Mutating a nanobody against a DUF5678 domain-containing protein

The target was a DUF5678 domain-containing protein from Catenulispora, possibly a single domain of it: MITEPLPPLLAAVEHELTRQREEFATRYGMDLDLVAVVDEEAGTVVIAGECLKSWGPRTVLEARISRAGLRSETHAPDMLIVVYPASDQDPA

The starting nanobody, numbered sequentially along its chain: QVQLVESGGGLVQAGGSLKVSCAASGRLFGKYILAWFRQAPGKEREFVSGILYDGFAYYADSVKGRFTISRDNTKNTVSLQMDSLKPEDTAVYYCAAESWSYDSSGRVTFDDYWGQGTQVTVSS

Predicted starting complex, target first:
């Protein structure tokens, strides 16, 4: 499987998570417990957190990832897998 | 206790426009995320558009540029203006609201409210 470099992907995801945490804390008084980890074997970044089981935080995060030019996929109720949208075929 | 009631659905030709609206009955207190979801026959319910308490709007990629969500906090309503409609937009459209609270252990809990849906049919 061909993937793009992981350090820029992780950095982009961390930027969006920082923005997401700040916005929810400011607007709603809600501390989002979100973490990003690299899955080197899959060549992806995984965002995890219990708040992703709820549609509110999850849909906002998905929209932010899309706006940043990335793709996200739901693998489990509390996770999002983030990939580059380029050259690879449909990751579903 | 919140009840959400959708209205404005109907039949429209492809390329046409339609506005669906949702009114919350009962008292909405605090800050809510409001959204529209849709479900076509035989498919899972999917997110369409959301709007934060302060008016920040966001959209699924499939409707971006064609749909516009708005909210009126005074009337506790949210609306979805749907332009350039396509047959694949045919679905039951559901209004949703979500709030949160902290339980006694400090863990966040989410409270979801859903309407009964309004049918939108786009003919080709």
């Amino acid at each position: 499987m061909i993937t793009e470099p992981l350090p820029p992907l992780l950095a982009a995801v961390e930027h969006e998570l920082t923005r997401q945490r700040e916005e929810f804390a400011t607007r709603y008084g809600m501390d989002l417990d979100l973490v990003a980890v690299v899955d080197e074997e899959a060549g992806t970044v995984v965002i995890a957190g219990e708040c992703l089981k709820s549609w509110g935080p999850r849909t906002v995060l998905e929209a932010r990832i899309s706006r940043a030019g990335l793709r996200s996929e739901t693998h489990a109720p509390d996770m999002l897998i983030v990939v580059y949208p380029a050259s690879d075929q449909d990751p579903a | 206790q919140v009840q959400l009631v959708e209205s404005g659905g109907g039949l429209v030709q492809a390329g046409g426009s339609l506005k669906v609206s949702c009114a919350a009955s009962g008292r909405l207190f605090g800050k809510y995320i409001l959204a529209w979801f849709r479900q076509a026959p035989g498919k899972e319910r999917e997110f369409v558009s959301g709007i934060l308490y302060d008016g920040f709007a966001y959209y699924a990629d499939s409707v971006k540029g064609r749909f516009t969500i708005s909210r009126d906090n005074t009337k506790n309503t949210v609306s979805l203006q749907m332009d350039s409609l396509k047959p694949e937009d045919t679905a039951v459209y559901y209004c949703a609201a979500e709030s949160w609270s902290y339980d006694s252990s400090g863990r966040v809990t989410f409270d979801d409210y859903w309407g009964q849906g309004t049918q939108v049919t786009v003919s080709s």

All structures and binding changes here were predicted by computation, and none was checked by measurement.

The first candidate, A96→M + F110→N in CDR3, ranked lower than the starting design, which remained the baseline. Both side chains at 96 rested against target W55. F110 had covered target M30, C51, S54 and P57, whereas asparagine reached only S54, forming a hydrogen bond. The pose also shifted, and binder D54 lost its salt bridge to target R27.

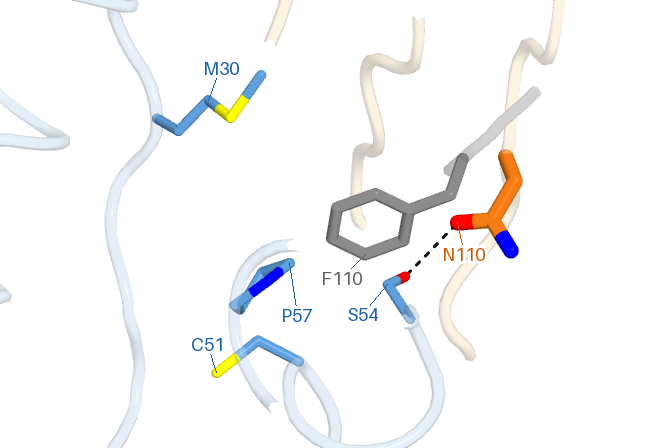
F110→N, with the old side chain in gray, the new one in orange, and target M30, C51, S54 and P57 in blue. In every panel, a dashed line is a polar contact in that particular model; the description keeps to bonds found in a majority of the models.

With A57→P + Y58→R in CDR2, predicted affinity fell sharply. Y58 had hydrogen-bonded to target T59 and lain across T59, V60 and A63. Arginine gained a salt bridge to target E62 but gave up that hydrogen bond and V60. Proline lost a faint contact with target R67, and binder D54 switched from target R27 to R67.

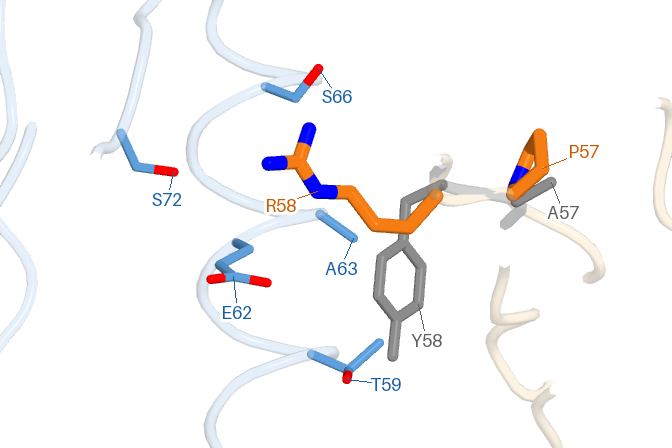
Y58→R and A57→P near target T59, E62 and A63, with the old binder overlaid on the new pose.

A97→R + F110→L ranked about level with the baseline and was not kept. Position 97 only grazed target W55 either way. Leucine retained just a trace of F110's contacts, at target S54, while binder E98 gained contact with that serine. The contacts do not explain why the loss cost so little.

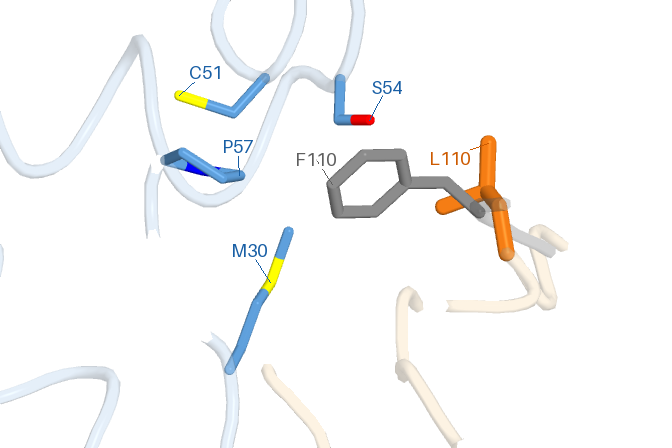
F110→L beside target M30, C51, S54 and P57.

F56→W + W100→G came out ahead in the prediction and became the baseline. In CDR2, the larger ring at 56 kept target R67, whose side chain suits an aromatic partner, and added A63. In CDR3, glycine surrendered W100's contact and backbone hydrogen bond with target Y28, and hardly reached M30. Better coverage or a more relaxed loop could have helped, but neither mutation was tested alone.

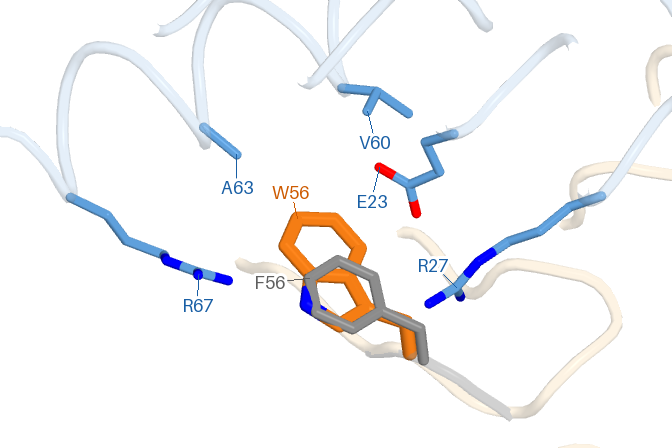
F56→W with target E23, R27, V60, A63 and R67.

Predicted affinity increased with Y53→I + A57→T, and both were carried forward. I53 preserved the backbone hydrogen bond to target Y28 and nestled against R27 and Y28, suggesting that a compact, branched side chain fits there. Position 57 had no stable contact before or after. Binder D112 also regained a hydrogen bond to target W55, lost in the previous step.

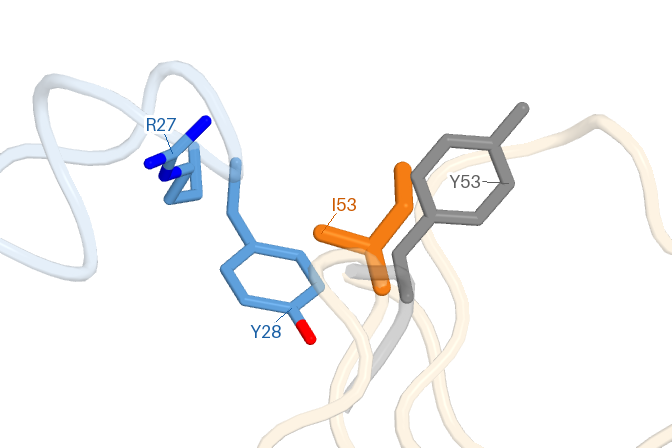
Y53→I next to target R27 and Y28.

Y32→F + Y102→F ranked lower. In CDR1, either ring at 32 only brushed target Y28. In CDR3, Y102 had hydrogen-bonded to the backbone of target G29 and D31, and phenylalanine, lacking the hydroxyl, merely skimmed G29. That seems the likelier cost, though binder D112 also lost its bond to target W55.

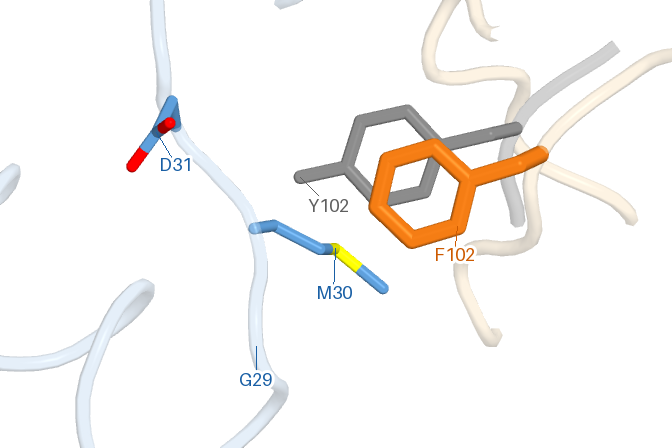
Y102→F beside target G29, M30 and D31.

For Y58→I + E98→F, predicted affinity was far lower. Isoleucine kept target V60 and A63 but lost T59. In CDR3, E98 had hydrogen-bonded to target W55 and the backbone of G56. Phenylalanine spread over target F24, M30 and S54 through P57 but could form neither bond. The extra nonpolar contact apparently did not make up for the pair's losses.

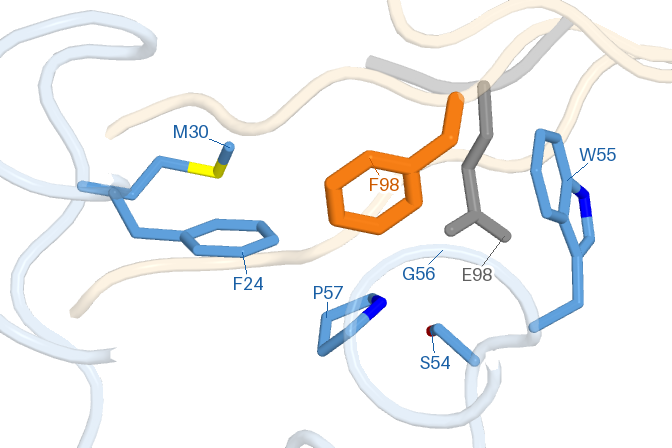
E98→F among target F24, M30, S54, W55, G56 and P57.

L34→M + A96→F came out behind in the prediction. Methionine lost L34's marginal contact with target W55. F96 touched that tryptophan as alanine had, but binder I33, A35 and E98 no longer sat snugly against it. A bulky residue at 96 may crowd the pocket holding W55, which would also fit the earlier A96→M result.

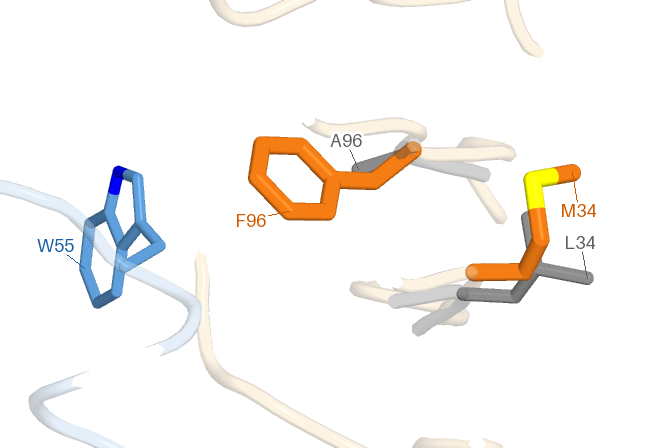
A96→F and L34→M around target W55.

Predicted affinity dropped steeply with L52→S + Y102→F. In CDR2, L52 had rested on target E23 and V60, while Y102 had bonded to the backbone of target G29 and D31. The candidate could not be docked reliably, so its new contacts are unknown. Losing a nonpolar support and a polar anchor together is a plausible cause.

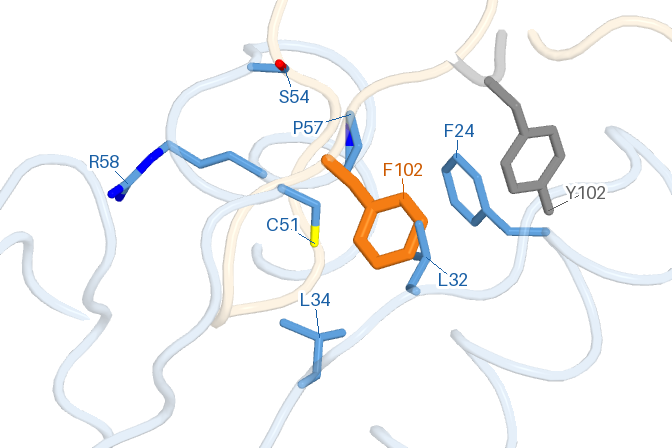
Y102→F with target F24, L32, C51, S54 and P57, the variant overlaid on the earlier design's pose.

A97→V + F110→V ranked below the baseline. Position 97 stayed at the fringe of target W55. F110 had spanned target M30, L32, C51, S54 and P57, whereas valine only grazed M30 and S54, and binder D112 came away from target W55. Since the leucine candidate had held level, position 110 may need a reasonably large hydrophobe without strictly needing a ring.

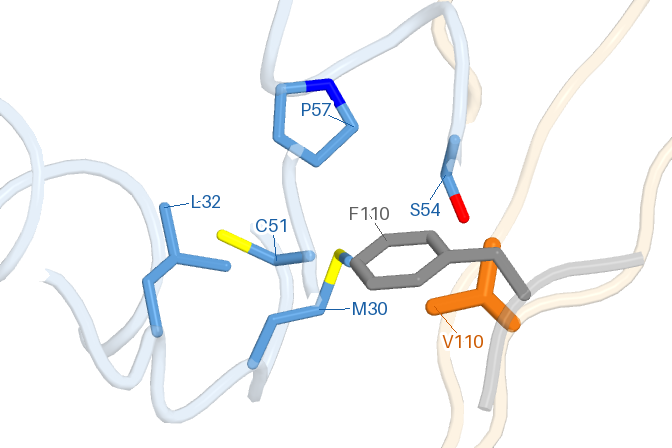
F110→V near target M30, L32, C51, S54 and P57.

L52→Y + Y58→K came out far behind in the prediction. Y52 kept target V60, left E23 and hydrogen-bonded to T59, while K58 made only glancing contact with target T59, E62 and A63. Binder I53 also lost its backbone bond to target Y28. Reaching T59 from another position was apparently no substitute for the original arrangement.

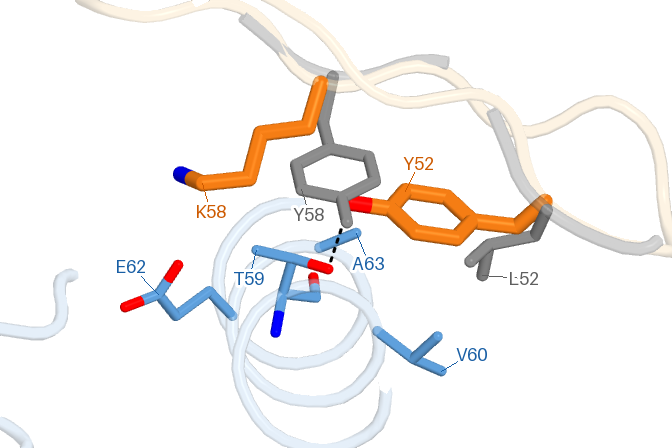
Y58→K and L52→Y near target T59, V60, E62 and A63, with the old binder overlaid on the new pose.

With I33→Y + E98→D, predicted affinity decreased. In CDR1, tyrosine kept target F24, W55 and G56 but traded Y28 for P57 and V60. The shorter D98 bonded to the backbone of target W55 and G56, losing S54 and glutamate's hydrogen bond to the W55 side chain. Either the added bulk or the reduced reach could be responsible.

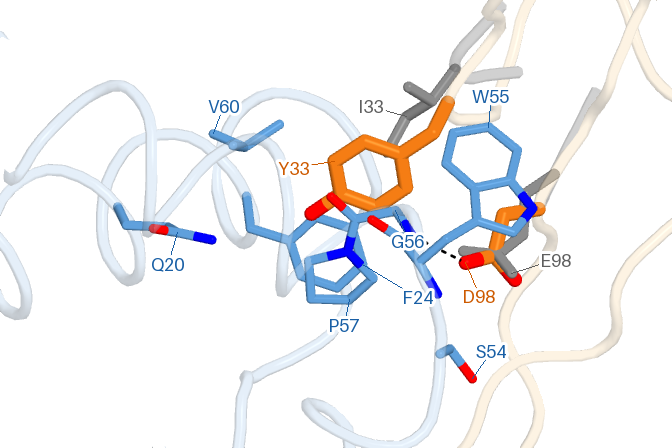
I33→Y and E98→D among target F24, S54, W55, G56, P57 and V60.

K31→P + Y58→R ranked far lower. K31, in CDR1, had leaned on target Y28, and Y58 had covered target T59, V60 and A63. No trustworthy complex emerged, so the new contacts cannot be read. Proline may have distorted the loop, but the result also matched the other replacements of Y58.

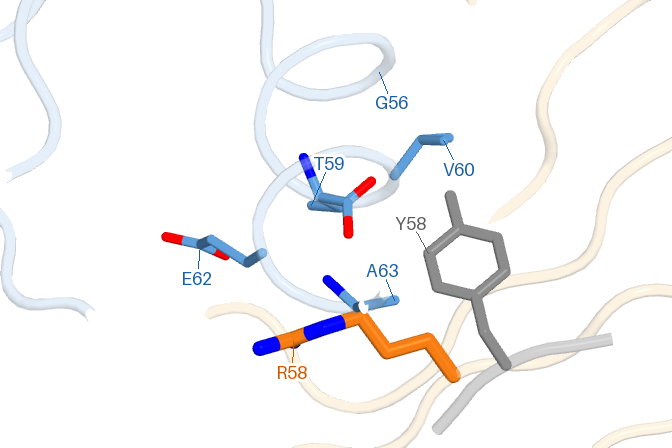
Y58→R beside target T59, V60, E62 and A63.

Predicted affinity was higher for Y32→F + V108→L, which became the baseline. F32 still only brushed target Y28. In CDR3, leucine lay against target M30 as valine had, and binder Y102 lost its bond to target G29 but kept D31. The longer side chain may fit the methionine better, though the contacts show no clear gain. Y32→F being tolerated here points toward Y102→F as the problem in their earlier pairing.

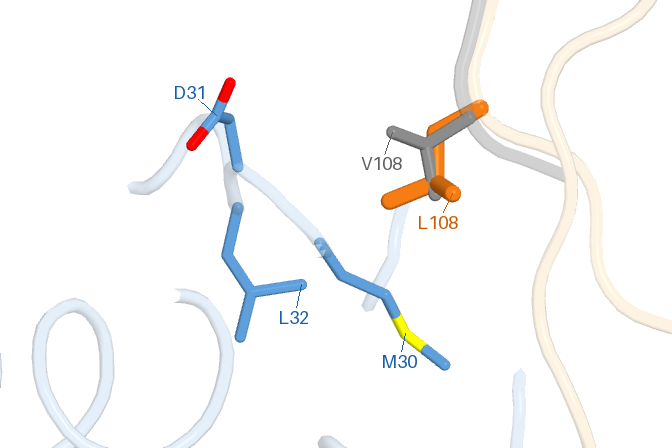
V108→L next to target M30, D31 and L32.

I33→L + L108→P ranked lower. L33 touched the same target residues as isoleucine: F24, Y28, W55 and G56. Proline, however, made only faint contact with target M30 and D31. Losing L108's hold on the methionine and stiffening CDR3 is the more visible explanation, although a subtler misfit at 33 remains possible.

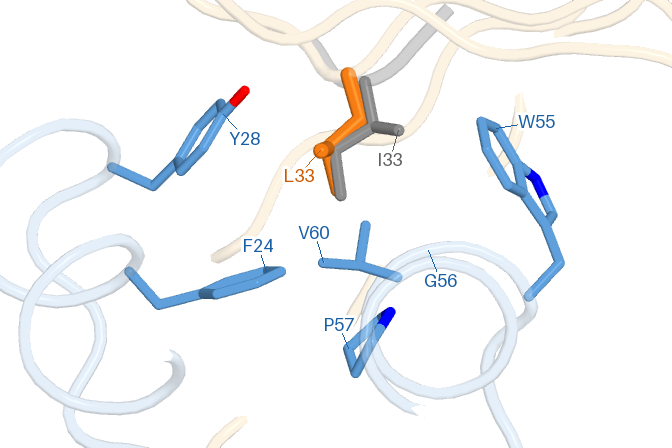
I33→L among target F24, Y28, W55 and G56.

I53→V + Y58→R brought a large decrease in predicted affinity. Valine kept target R27 and Y28 and added E23, but lost the backbone bond to Y28. Arginine again formed a salt bridge with target E62, this time leaving T59, V60 and A63 altogether. That charge pair seems a poor trade for a ring lying along the helix.

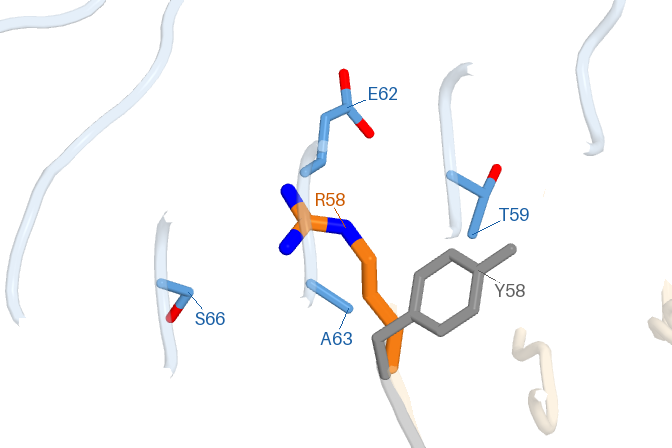
Y58→R near target T59, E62 and A63, with the old binder overlaid on the new pose.

E98→Q + G100→A came out behind in the prediction. Glutamine kept the bond to the backbone of target G56 and gained one to S54, but no longer hydrogen-bonded to W55. Alanine made firmer contact with target M30, while binder W114 lost target W55. With the F and D variants, this suggests that both glutamate's length and its carboxylate matter at 98.

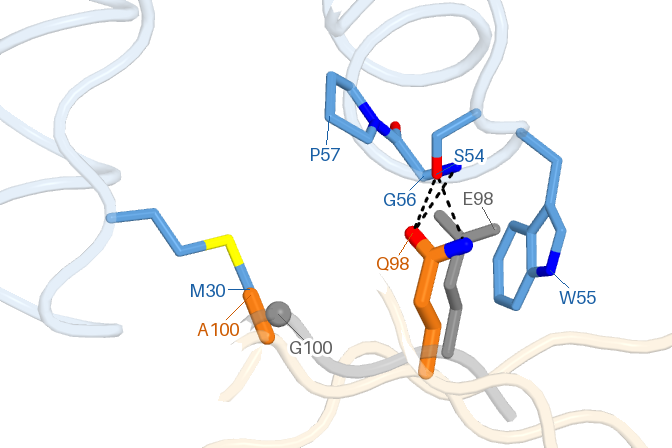
E98→Q and G100→A with target M30, S54, W55, G56 and P57.

L52→G + A97→V ranked far lower. Glycine lost leucine's contacts with target E23 and V60, and a backbone bond that binder T57 had by then formed with target R67 disappeared. V97 hardly touched target W55. A97→V had earlier accompanied a smaller drop, so the gap left at 52 probably contributed.

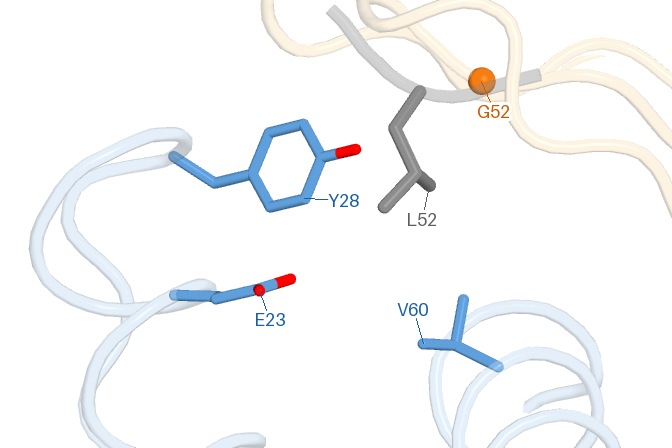
L52→G near target E23, Y28 and V60.

Predicted affinity was lower with K31→R + G100→A. Arginine skimmed target R27 as well as Y28, bringing like charges close. Alanine again pressed on target M30, and binder D112 lost its bond to target W55. Both G100→A candidates fell behind despite the added contact, hinting that CDR3 benefits from glycine's flexibility.

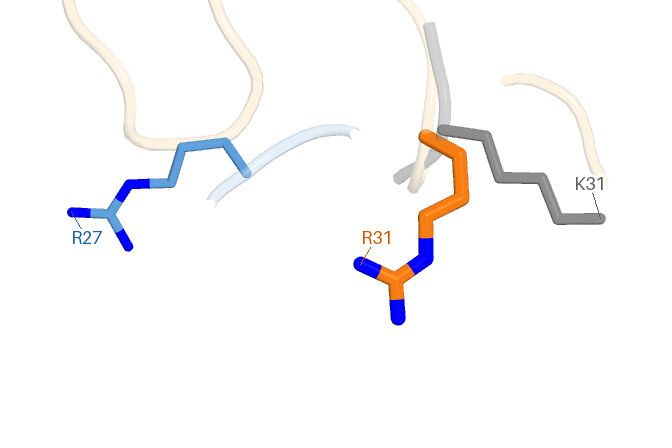
K31→R beside target R27.

The best design overall carried Y32→F + Y53→I + F56→W + A57→T + W100→G + V108→L. It ranked far higher than the start, with a confidently predicted interface: QVQLVESGGGLVQAGGSLKVSCAASGRLFGKFILAWFRQAPGKEREFVSGILIDGWTYYADSVKGRFTISRDNTKNTVSLQMDSLKPEDTAVYYCAAESGSYDSSGRLTFDDYWGQGTQVTVSS

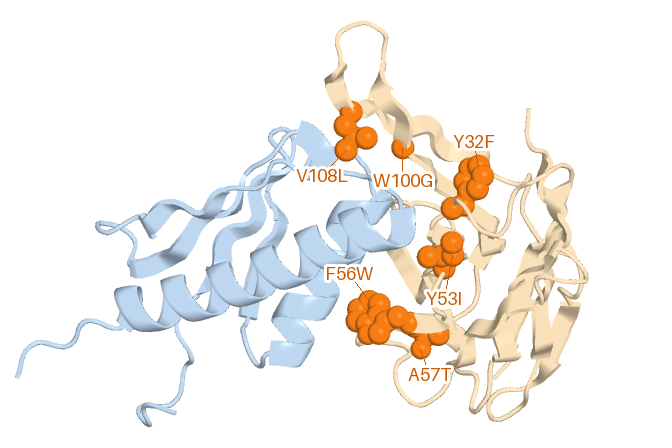
The final complex, with the target in pale blue, the binder in pale orange, and side chains that differ from the start as orange spheres.

Mutations always came in pairs, so preferences at single positions are inferences. The predictions favored enclosing target W55 with binder I33, A35, F37, A96 and W114, keeping 96 small, and supplying hydrogen bonds from E98 and D112. Along the target helix carrying T59, V60 and A63, they favored tyrosine at binder 58 and leucine at 52. Every candidate that replaced either fell far behind.

Around that core, the predictions favored isoleucine at binder 53 against target R27 and Y28, D54 paired with target R27, and tryptophan at 56 against target R67. The target surface around M30 suited sizeable hydrophobes at binder 108 and 110, with glycine at 100 and the Y102 hydroxyl reaching the backbone of target D31. They argued against crowding target W55, replacing binder E98, introducing prolines at the loop positions tried, or giving up binder Y58 for a salt bridge to target E62.